Scientist: The target is a nitroreductase domain-containing protein from Actinomycetes, possibly just one domain of it. What is the site like?

Colleague: It spans helices and neighbouring loops, mixing charged side chains with prolines and small residues. Every structure and binding verdict here is computed, not measured.

Scientist: The target sequence is MLAERFSPYRFDPSVAVDGRALGLLLEAARWAPSAGNSQPWGFFTSRPGEPDHDRVLPHLAPSSARWAADAGLLVVALTRRYVDDTQLLYSEFAEYDLGQAIAHMTFQAQAMGLATHQFRAFDLEGLTKELKPNPGWVIVSMVAVGKAADEPLKTRTRRSLADVRSAPWSPVP

The starting antibody Fv is VH: QVQLTESGPGLVAPSQSLSITCTVSGFSRTGIIIHWVRQPPGKGLEWLVVIPGEEFTYYNSALKSRLSISKDNSKSQVFLKMNSLQTDDTAMYYCARGLNMEYWGQGTTLTVSS VL: DIELTQSPATLSVTPGDSVSLSCRASQSIDDILHWYQQKSHESPRLLIKYAERLLSGIPSRFSGSGSGTDFTLSINSVETEDFGMYFCQQVLQNPKTFGGGTKLEIK

Folding the sequences together gives this model.
């Protein structure tokens, strides 16, 4: 399952992510662990045909829009970075914990025969003004979810297990 | 089927203001992405503006000081306003719908002449 | 602004000929370029998005290619309904500029 996971650059626009599928994805995300059970994540979701989809699509950078617009679901991932309108951090792990929630969502999608592609190529200022999250919440990333219409590269590389264990302490060449 | 209809004043004197309406039908979902594009007689196309939401609009910077755009979602209408018209603003004005401008109206002609 | 230069300005052909229309960008736009057809007294019609992706309902005799600064629209075996203007458009940056157009006309 994990070795087969990939981020597609093409989605099948005829395959919908229905309300049940969306509910399962969000359920997977909400059971992620978090520092002090702070649960510092929030998600704005939209699917083709929903009014909110037209609010999201125009803020994608062209490099993302060319493939993400065909996905059956777009997710705008937010974290609570600050306490309300203050400069006090809500949690030093807010973005770390959001990443865990998105990882849960990604694995749930994979188990359902769907694929995900996380991305940052969008107009952050424009999308923030469009969605108007409460003070203290920030948009961190987006996730496109749908049926993959391409295949992973034949060769995919990962650093060795030894390197994963040692890289922070390995001598710089 | 998606249909777009532009309507406007037709003939306007120099230095005055323009308001053109784009009415969208056949696709009744809210959240309408509309572009405005113009074409002077016998010439090419010039992109003017897109309105994705209510508070954030992407303009052609060369025209930004003279343009404003608004929409009425309850009537499925988008309004283009342009101030300080000059004779070189004479053109066919089109609205186009969709992220990639998949649907176009028939256009409405604006003539700026004394 | 990103400028698009289309060539030739006019292309005179007989039905059945195969043709290529050129669009050159003043800077790299990756593959973020669209092609439109505009027949006399009609609105523009989107043919190809992102350099090579044909829209549904567009005949397979149309194809697009290119990346970076040089792009081509090809028509295999031109039909009488294909005569008209062809415009390229970059959508990488605002303003979303169009090329000057190529007129495809009957010889």
């Amino acid at each position: 399952m994990l070795a087969e996971r990939f981020s597609p650059y093409r989605f099948d626009p005829s395959v919908a992510v229905d309300g049940r599928a969306l509910g399962l994805l969000l359920e997977a995300a909400r059971w992620a662990p978090s520092a002090g059970n702070s649960q510092p994540w929030g998600f704005f979701t939209s699917r083709p045909g929903e009014p909110d989809h037209d609010r999201v699509l125009p803020h994608l950078a062209p490099s993302s829009a060319r493939w993400a617009a065909d996905a059956g679901l777009l997710v705008v991932a937010l974290t609570r970075r600050y306490v309300d309108d203050t400069q006090l951090l809500y949690s030093e792990f807010a973005e770390y914990d959001l990443g865990q929630a998105i990882a849960h969502m990604t694995f749930q999608a994979q188990a359902m025969g769907l694929a995900t592609h996380q991305f940052r190529a969008f107009d952050l200022e424009g999308l923030t003004k469009e969605l108007k999250p409460n003070p203290g919440w920030v948009i961190v990333s987006m996730v496109a979810v749908g049926k993959a219409a391409d295949e992973p590269l034949k060769t995919r590389t990962r650093r060795s297990l030894a390197d994963v264990r040692s890289a922070p302490w390995s001598p710089v060449p | 089927q998606v249909q777009l209809t532009e309507s406007g004043p037709g003939l306007v004197a120099p230095s005055q203001s323009l308001s053109i309406t784009c009415t969208v039908s056949g696709f009744s979902r809210t959240g309408i992405i509309i572009h405005w594009v113009r074409q002077p007689p016998g010439k090419g196309l010039e992109w003017l503006v897109v309105i994705p939401g209510e508070e954030f609009t992407y303009y052609n910077s060369a025209l930004k000081s003279r343009l404003s755009i608004s929409k009425d979602n309850s009537k499925s209408q988008v309004f283009l306003k342009m101030n300080s018209l000059q004779t070189d603003d004479t053109a066919m004005y089109y609205c186009a719908r969709g992220l990639n401008m998949e649907y176009w109206g028939q256009g409405t002609t604006l003539t700026v002449s004394s | 602004d990103i400028e698009l230069t289309q060539s030739p300005a006019t292309l005179s052909v007989t039905p059945g000929d195969s043709v290529s229309l050129s669009c050159r960008a003043s800077q790299s736009i990756d593959d973020i370029l669209h092609w439109y057809q505009q027949k006399s007294h009609e609105s523009p019609r989107l043919l190809i998005k992102y350099a090579e992706r044909l829209l549904s309902g567009i005949p397979s005799r149309f194809s697009g290619s290119g990346s970076g600064t040089d792009f081509t629209l090809s028509i295999n075996s031109v039909e009488t309904e294909d005569f008209g203007m062809y415009f390229c458009q970059q959508v990488l940056q605002n303003p979303k500029t169009f090329g000057g157009g190529t007129k495809l006309e009957i010889k």

Numbering runs sequentially along each chain. H: and L: mark the heavy and light chains, and target residues have no prefix. What happens with serine in place of H:Gly31 and H:Phe56, and aspartate in place of L:Tyr50?

Colleague: The mutant ranks worse than its parent, the best design so far, which here is the starting Fv. These edits lie in CDR-H1, CDR-H2 and CDR-L2. Neither design docks reliably, so contacts cannot explain the result.

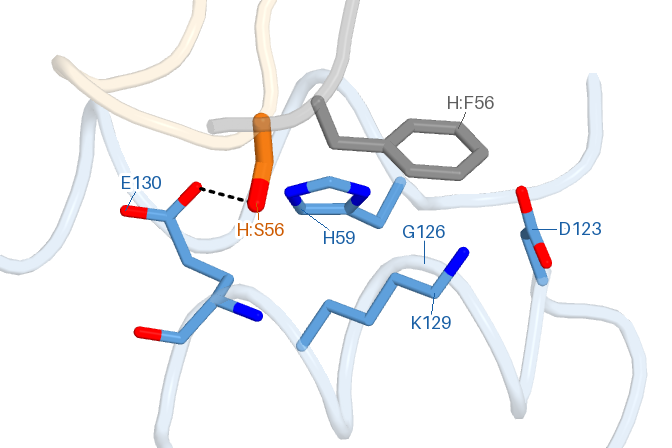
Serine in place of H:Phe56 near His59, Asp123, Gly126, Lys129 and Glu130, with the old side chain gray, the new one orange and target residues blue. Only one of the repeated predictions is pictured each time, with dashes for its possible hydrogen bonds; the text counts only contacts that most of the models share.

Scientist: And tryptophan in place of H:Arg29, leucine in place of L:Ile32 and glutamine in place of L:Tyr50?

Colleague: That comes out behind in the prediction. CDR-H1 loses a charge, CDR-L1 changes shape and CDR-L2 loses a ring, but placement remains uncertain.

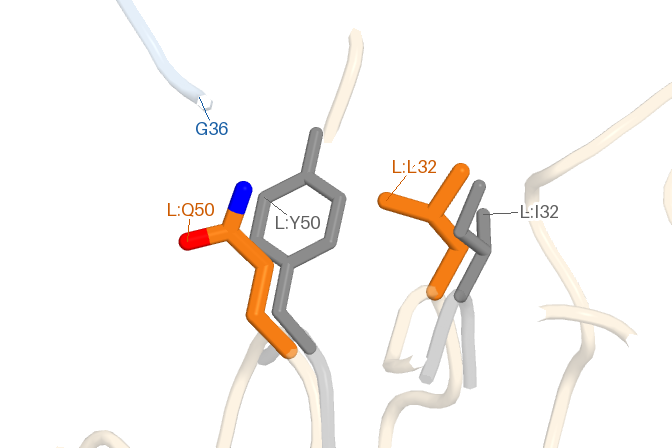
Glutamine in place of L:Tyr50 and leucine in place of L:Ile32, with Gly36, the old binder overlaid on the new pose.

Scientist: What about tyrosine in place of H:Phe56 and phenylalanine in place of L:Tyr50?

Colleague: It underperforms in silico. One ring gains a hydroxyl and the other loses one, still without a trustworthy pose.

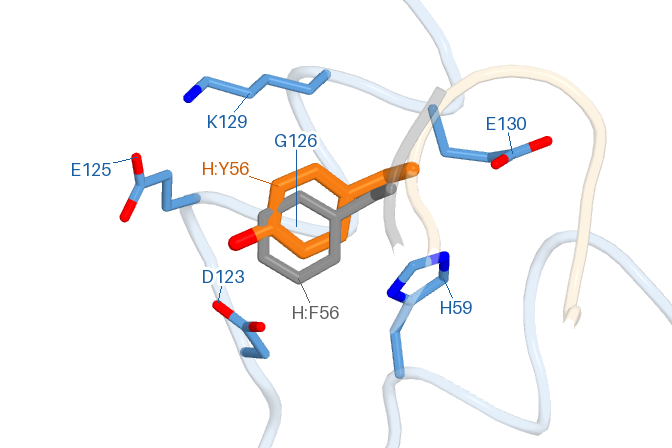
Tyrosine in place of H:Phe56 near His59, Asp123, Glu125, Gly126, Lys129 and Glu130.

Scientist: Arginine in place of L:Tyr50, with serine in place of L:Leu92 in CDR-L3?

Colleague: Predicted binding is weaker. Both positions become more polar, and there is no dependable interface to interpret. The starting Fv remains the parent.

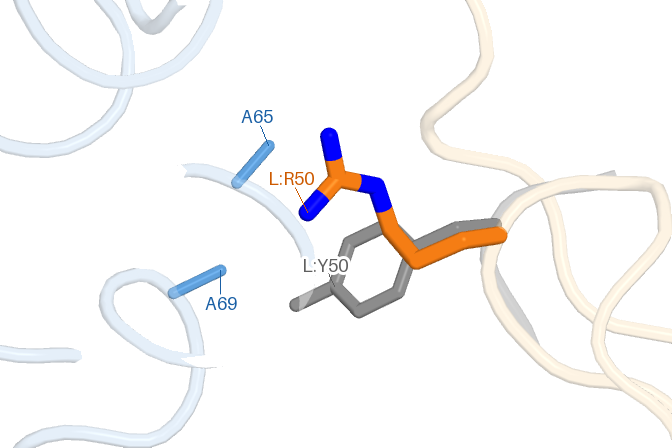
Arginine in place of L:Tyr50 near Ala65 and Ala69, the old binder overlaid on the new pose.

Scientist: How does proline in place of L:Lys96 fare?

Colleague: It ranks better and becomes the parent. A credible pose appears, although this CDR-L3 proline makes no lasting target contact. The benefit may be indirect, from stiffening the loop or removing a charge.

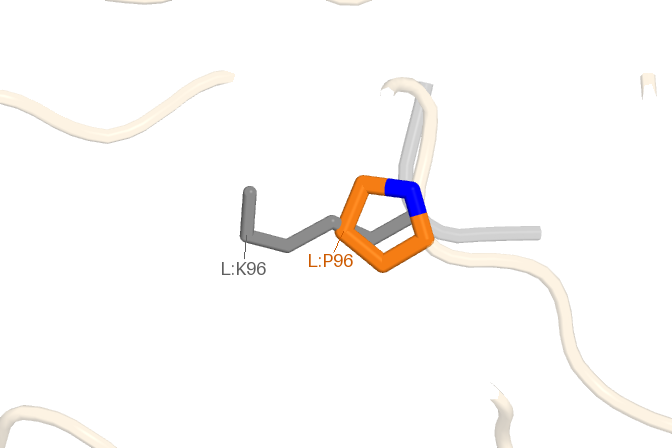
Proline in place of L:Lys96, with no target residue close enough to draw.

Scientist: Alanine in place of H:Pro52, in CDR-H2?

Colleague: The mutant ranks worse. Proline rests against Pro58, whereas the smaller alanine only grazes Pro58 and Asp54. Packing shifts toward Leu57, Pro58 and Pro62 elsewhere, but CDR-H2 lets go of Gly126, Lys129 and Lys132, which may outweigh those gains.

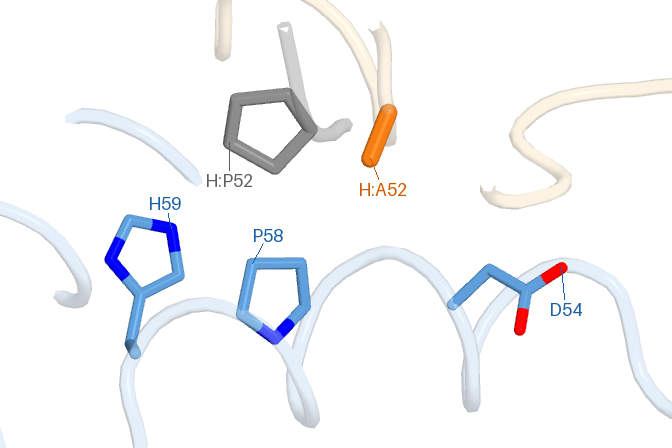
Alanine in place of H:Pro52 near Asp54, Pro58 and His59.

Scientist: Valine in place of H:Pro52, asparagine in place of H:Gly53 and glycine in place of L:Asp31?

Colleague: This comes out far behind in the prediction, with no reliable pose. In the parent, H:Pro52 meets Pro58, H:Gly53 skims Asp54, Arg55 and Glu130, and L:Asp31 in CDR-L1 forms a salt bridge with Arg66. Crowding or the missing bridge could be responsible.

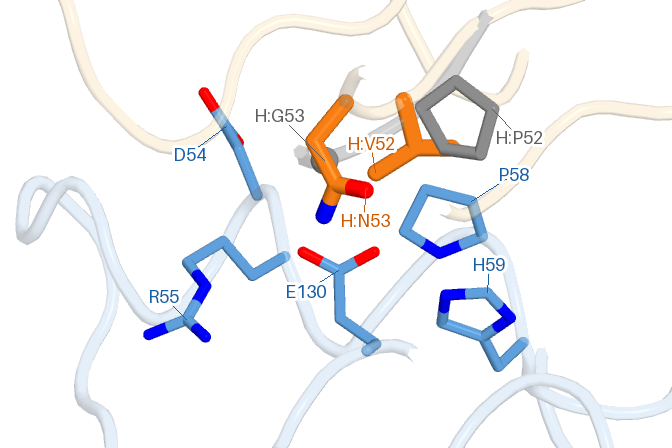
Valine in place of H:Pro52 and asparagine in place of H:Gly53, overlaid on the parent's pose near Asp54, Arg55, Pro58, His59 and Glu130.

Scientist: Methionine in place of H:Arg29?

Colleague: That edit is predicted to be severely damaging. The arginine forms a salt bridge with Asp54, and with methionine the docking becomes uncertain. Methionine is long but uncharged, suggesting that the arginine's charged, hydrogen-bonding tip matters.

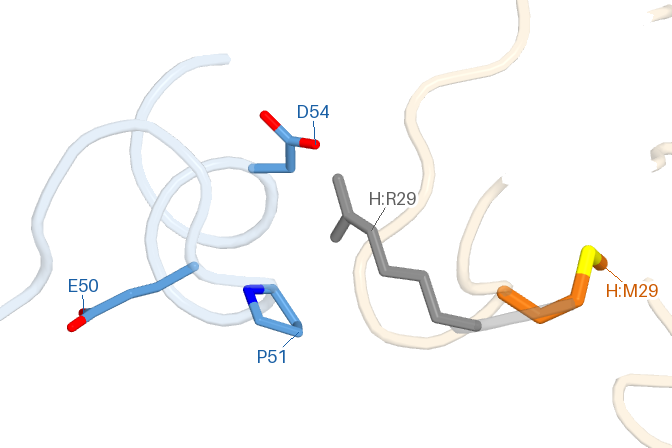
Methionine in place of H:Arg29 near Glu50, Pro51 and Asp54.

Scientist: Glutamate in place of H:Arg29, leucine in place of H:Ile33 and arginine in place of H:Leu99?

Colleague: Predicted binding is far weaker, and no clear pose survives. Glutamate would face Asp54 with a like charge. The other edits alter H:Ile33, which lies against Asp54 and Pro58, and put a charge where CDR-H3 meets hydrophobic Leu57. Their separate costs are unknown.

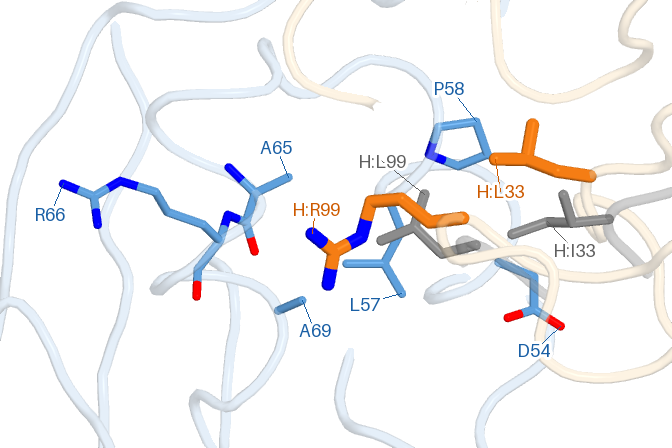
Arginine in place of H:Leu99 and leucine in place of H:Ile33, overlaid on the parent's pose near Asp54, Leu57, Pro58, Ala65, Arg66 and Ala69.

Scientist: Asparagine in place of H:Ile32, leucine in place of L:Ile32 and glutamate in place of L:Leu92?

Colleague: This mutant outperforms the parent in silico, and all three edits carry forward. L:Leu32 keeps the packing on Pro62 and also reaches Arg66, while L:Arg53 no longer sits near that like charge. Both shifts plausibly help. H:Asn32 and L:Glu92 just brush Asp54 and Pro62 respectively, as their predecessors do.

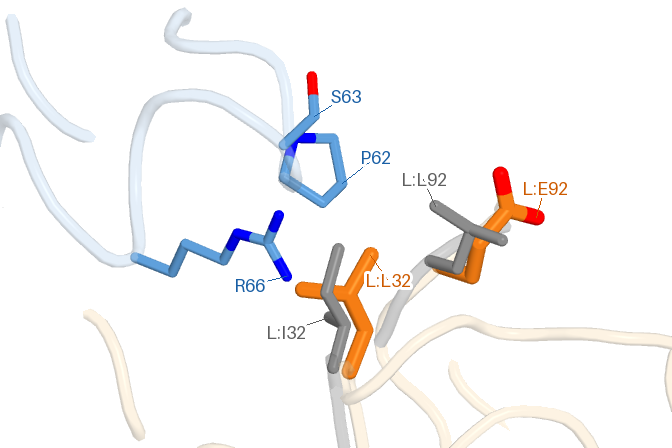
Leucine in place of L:Ile32 and glutamate in place of L:Leu92 near Pro62, Ser63 and Arg66.

Scientist: Tyrosine in place of both H:Asn32 and H:Pro52, and leucine in place of L:Glu92?

Colleague: It ranks worse. H:Tyr52 adds His59 to the Pro58 contact, and H:Arg97 gains a salt bridge with Asp54, but H:Tyr58 loses hydrogen bonds to His59 and Asp123. The new ring may displace it. The other two edited positions stay peripheral.

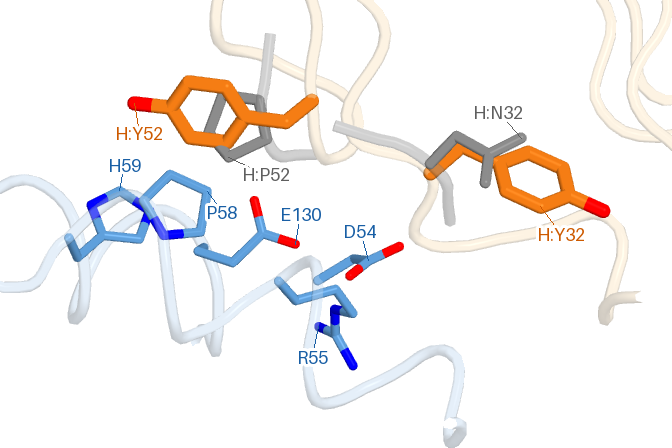
Tyrosine in place of H:Pro52 and H:Asn32 near Asp54, Arg55, Pro58, His59 and Glu130.

Scientist: Alanine in place of H:Pro52, lysine in place of H:Glu54 and lysine in place of L:Asn94?

Colleague: The combination is predicted to be advantageous and becomes the parent. H:Ala52, unfavorable alone earlier, keeps the Pro58 contact here. Where glutamate only grazes Glu130, H:Lys54 makes a backbone hydrogen bond to it and lies against Arg55 despite their like charges. CDR-H1 gains packing on Pro13, Pro48 and Gly49, while position L:94 stays uninvolved. Removing an acid near Glu130 may help, but no edit is isolated.

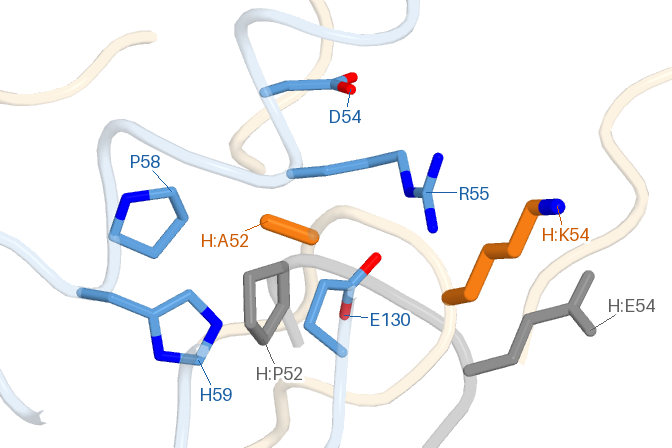
Alanine in place of H:Pro52 and lysine in place of H:Glu54 near Asp54, Arg55, Pro58, His59 and Glu130.

Scientist: Leucine in place of both H:Lys54 and L:Glu92, and tyrosine in place of L:Pro96?

Colleague: That comes out behind in the prediction, and the contacts don't explain why. H:Leu54 keeps the backbone bond, packs against Arg55 and Glu130, and removes the repulsion. L:Leu92 still skims Pro62, and L:Tyr96 makes no stable contact. Losing the proline's indirect benefit is one possibility.

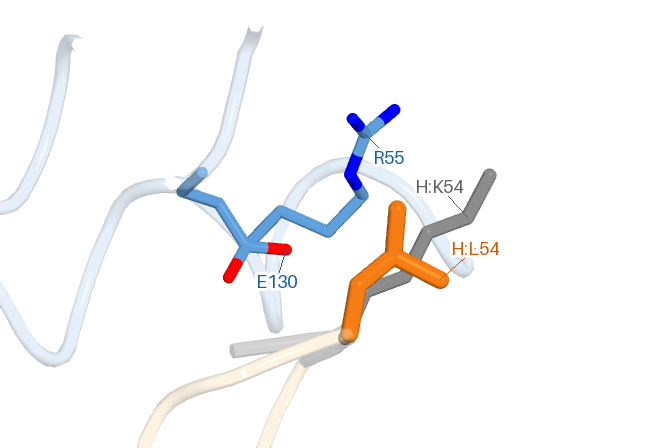
Leucine in place of H:Lys54 near Arg55 and Glu130.

Scientist: Serine in place of H:Glu55, leucine in place of H:Phe56 and phenylalanine in place of L:Tyr50?

Colleague: It underperforms in silico. Serine hydrogen-bonds to Glu130 but gives up the salt bridge with Lys132. H:Leu56 still meets Pro58 and His59, and L:Phe50 still meets Arg66, though L:Leu32 slips off that arginine. Looser packing may contribute.

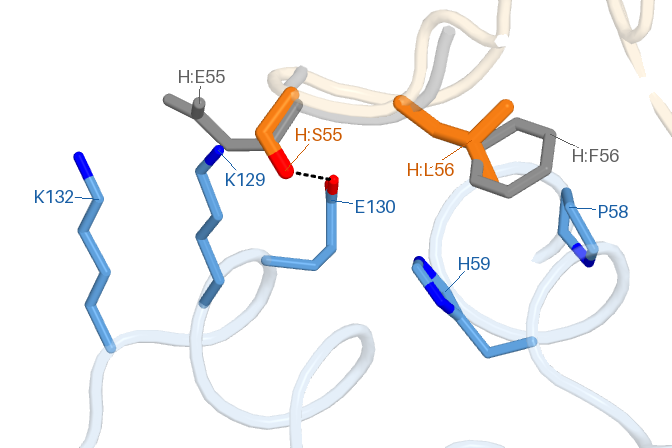
Serine in place of H:Glu55 and leucine in place of H:Phe56 near Pro58, His59, Lys129, Glu130 and Lys132.

Scientist: Phenylalanine in place of H:Arg29, valine in place of H:Ala52 and tyrosine in place of H:Gly53?

Colleague: The mutant ranks far worse and has no convincing pose. In this parent, H:Arg29 packs against Pro13, Pro48 and Asp70 and hydrogen-bonds to the backbone of Ala69, Asp70 and Ala71, which a phenyl ring cannot do. Added bulk may also disturb H:Ala52's fit on Pro58 and H:Gly53's backbone bond with Asp54.

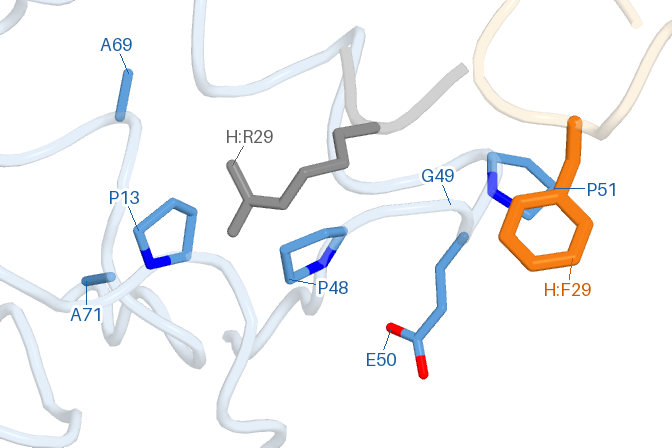
Phenylalanine in place of H:Arg29, overlaid on the parent's pose near Pro13, Pro48, Gly49, Glu50, Pro51, Ala69 and Ala71.

Scientist: Arginine in place of H:Ser28, leucine in place of H:Arg29 and asparagine in place of H:Gly31?

Colleague: Predicted binding is much weaker, again without a settled pose. H:Ser28 and H:Gly31 only skim Gly49 and Asp54 in the parent, so losing H:Arg29's hydrogen bonds is the likeliest cause. An arginine next door apparently doesn't compensate.

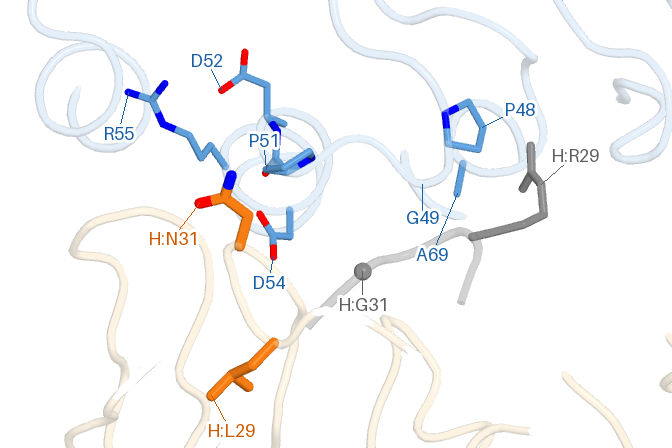
Leucine in place of H:Arg29 and asparagine in place of H:Gly31, overlaid on the parent's pose near Pro48, Gly49, Pro51, Asp52, Asp54, Arg55 and Ala69.

Scientist: Isoleucine in place of H:Thr30 and glycine in place of H:Glu55?

Colleague: This comes out ahead in the prediction, and both edits stay. Position H:30 trades packing on Leu57 for a light touch on Asp54. Glycine abandons Lys129, Glu130 and Lys132, so that salt bridge appears dispensable. H:Ile33 regains Asp54, while H:Arg29 loses its bonds to Ala69 and Asp70. With so much lost, contacts hardly account for the improvement.

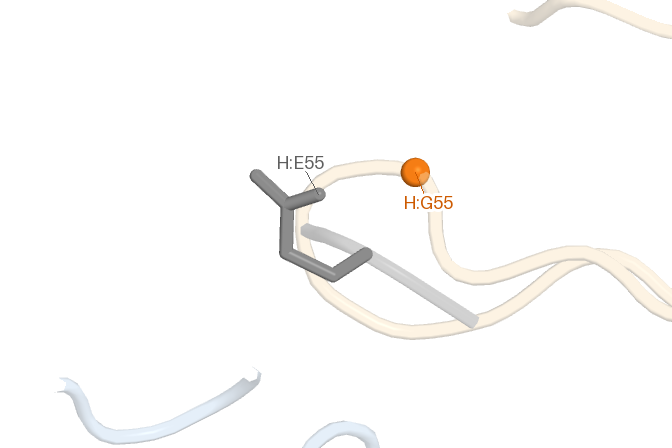
Glycine in place of H:Glu55, the old binder overlaid on the new pose, with no target residue close enough to draw.

Scientist: Which design is best overall?

Colleague: That mutant, which ranks far better than the start and has a confidently modelled interface. It carries H:Ile30, H:Asn32, H:Ala52, H:Lys54, H:Gly55, L:Leu32, L:Glu92, L:Lys94 and L:Pro96.

Its sequence is VH: QVQLTESGPGLVAPSQSLSITCTVSGFSRIGNIIHWVRQPPGKGLEWLVVIAGKGFTYYNSALKSRLSISKDNSKSQVFLKMNSLQTDDTAMYYCARGLNMEYWGQGTTLTVSS VL: DIELTQSPATLSVTPGDSVSLSCRASQSIDDLLHWYQQKSHESPRLLIKYAERLLSGIPSRFSGSGSGTDFTLSINSVETEDFGMYFCQQVEQKPPTFGGGTKLEIK

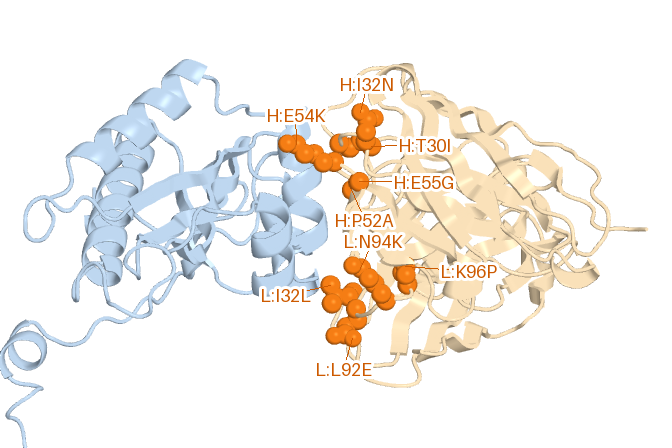
The whole final complex, target pale blue and binder pale orange, with side chains that differ from the start as orange spheres.

Scientist: So what does this target want from a binder?

Colleague: The predictions favor arginine at H:29, which in the best design packs against Pro48 and hydrogen-bonds to the backbones of Pro13 and Gly49, beside H:Phe27. They favor hydrophobic H:Ile33 and aromatic H:Phe56 over Leu57, Pro58 and His59, with H:Asn32 making a backbone bond to Asp54 and H:Lys54 lying against Arg55. Around Arg66 they favor an acid at L:31 and packing from L:Leu32 and L:Tyr50, with L:Arg53 bonding to its backbone. Proline at L:96 helps without a lasting contact.

Above all, they argue against replacing H:Arg29. Bulk at H:52 or H:53 and changes to H:Phe56 or L:Tyr50 also look unfavorable, although those appear only alongside other edits.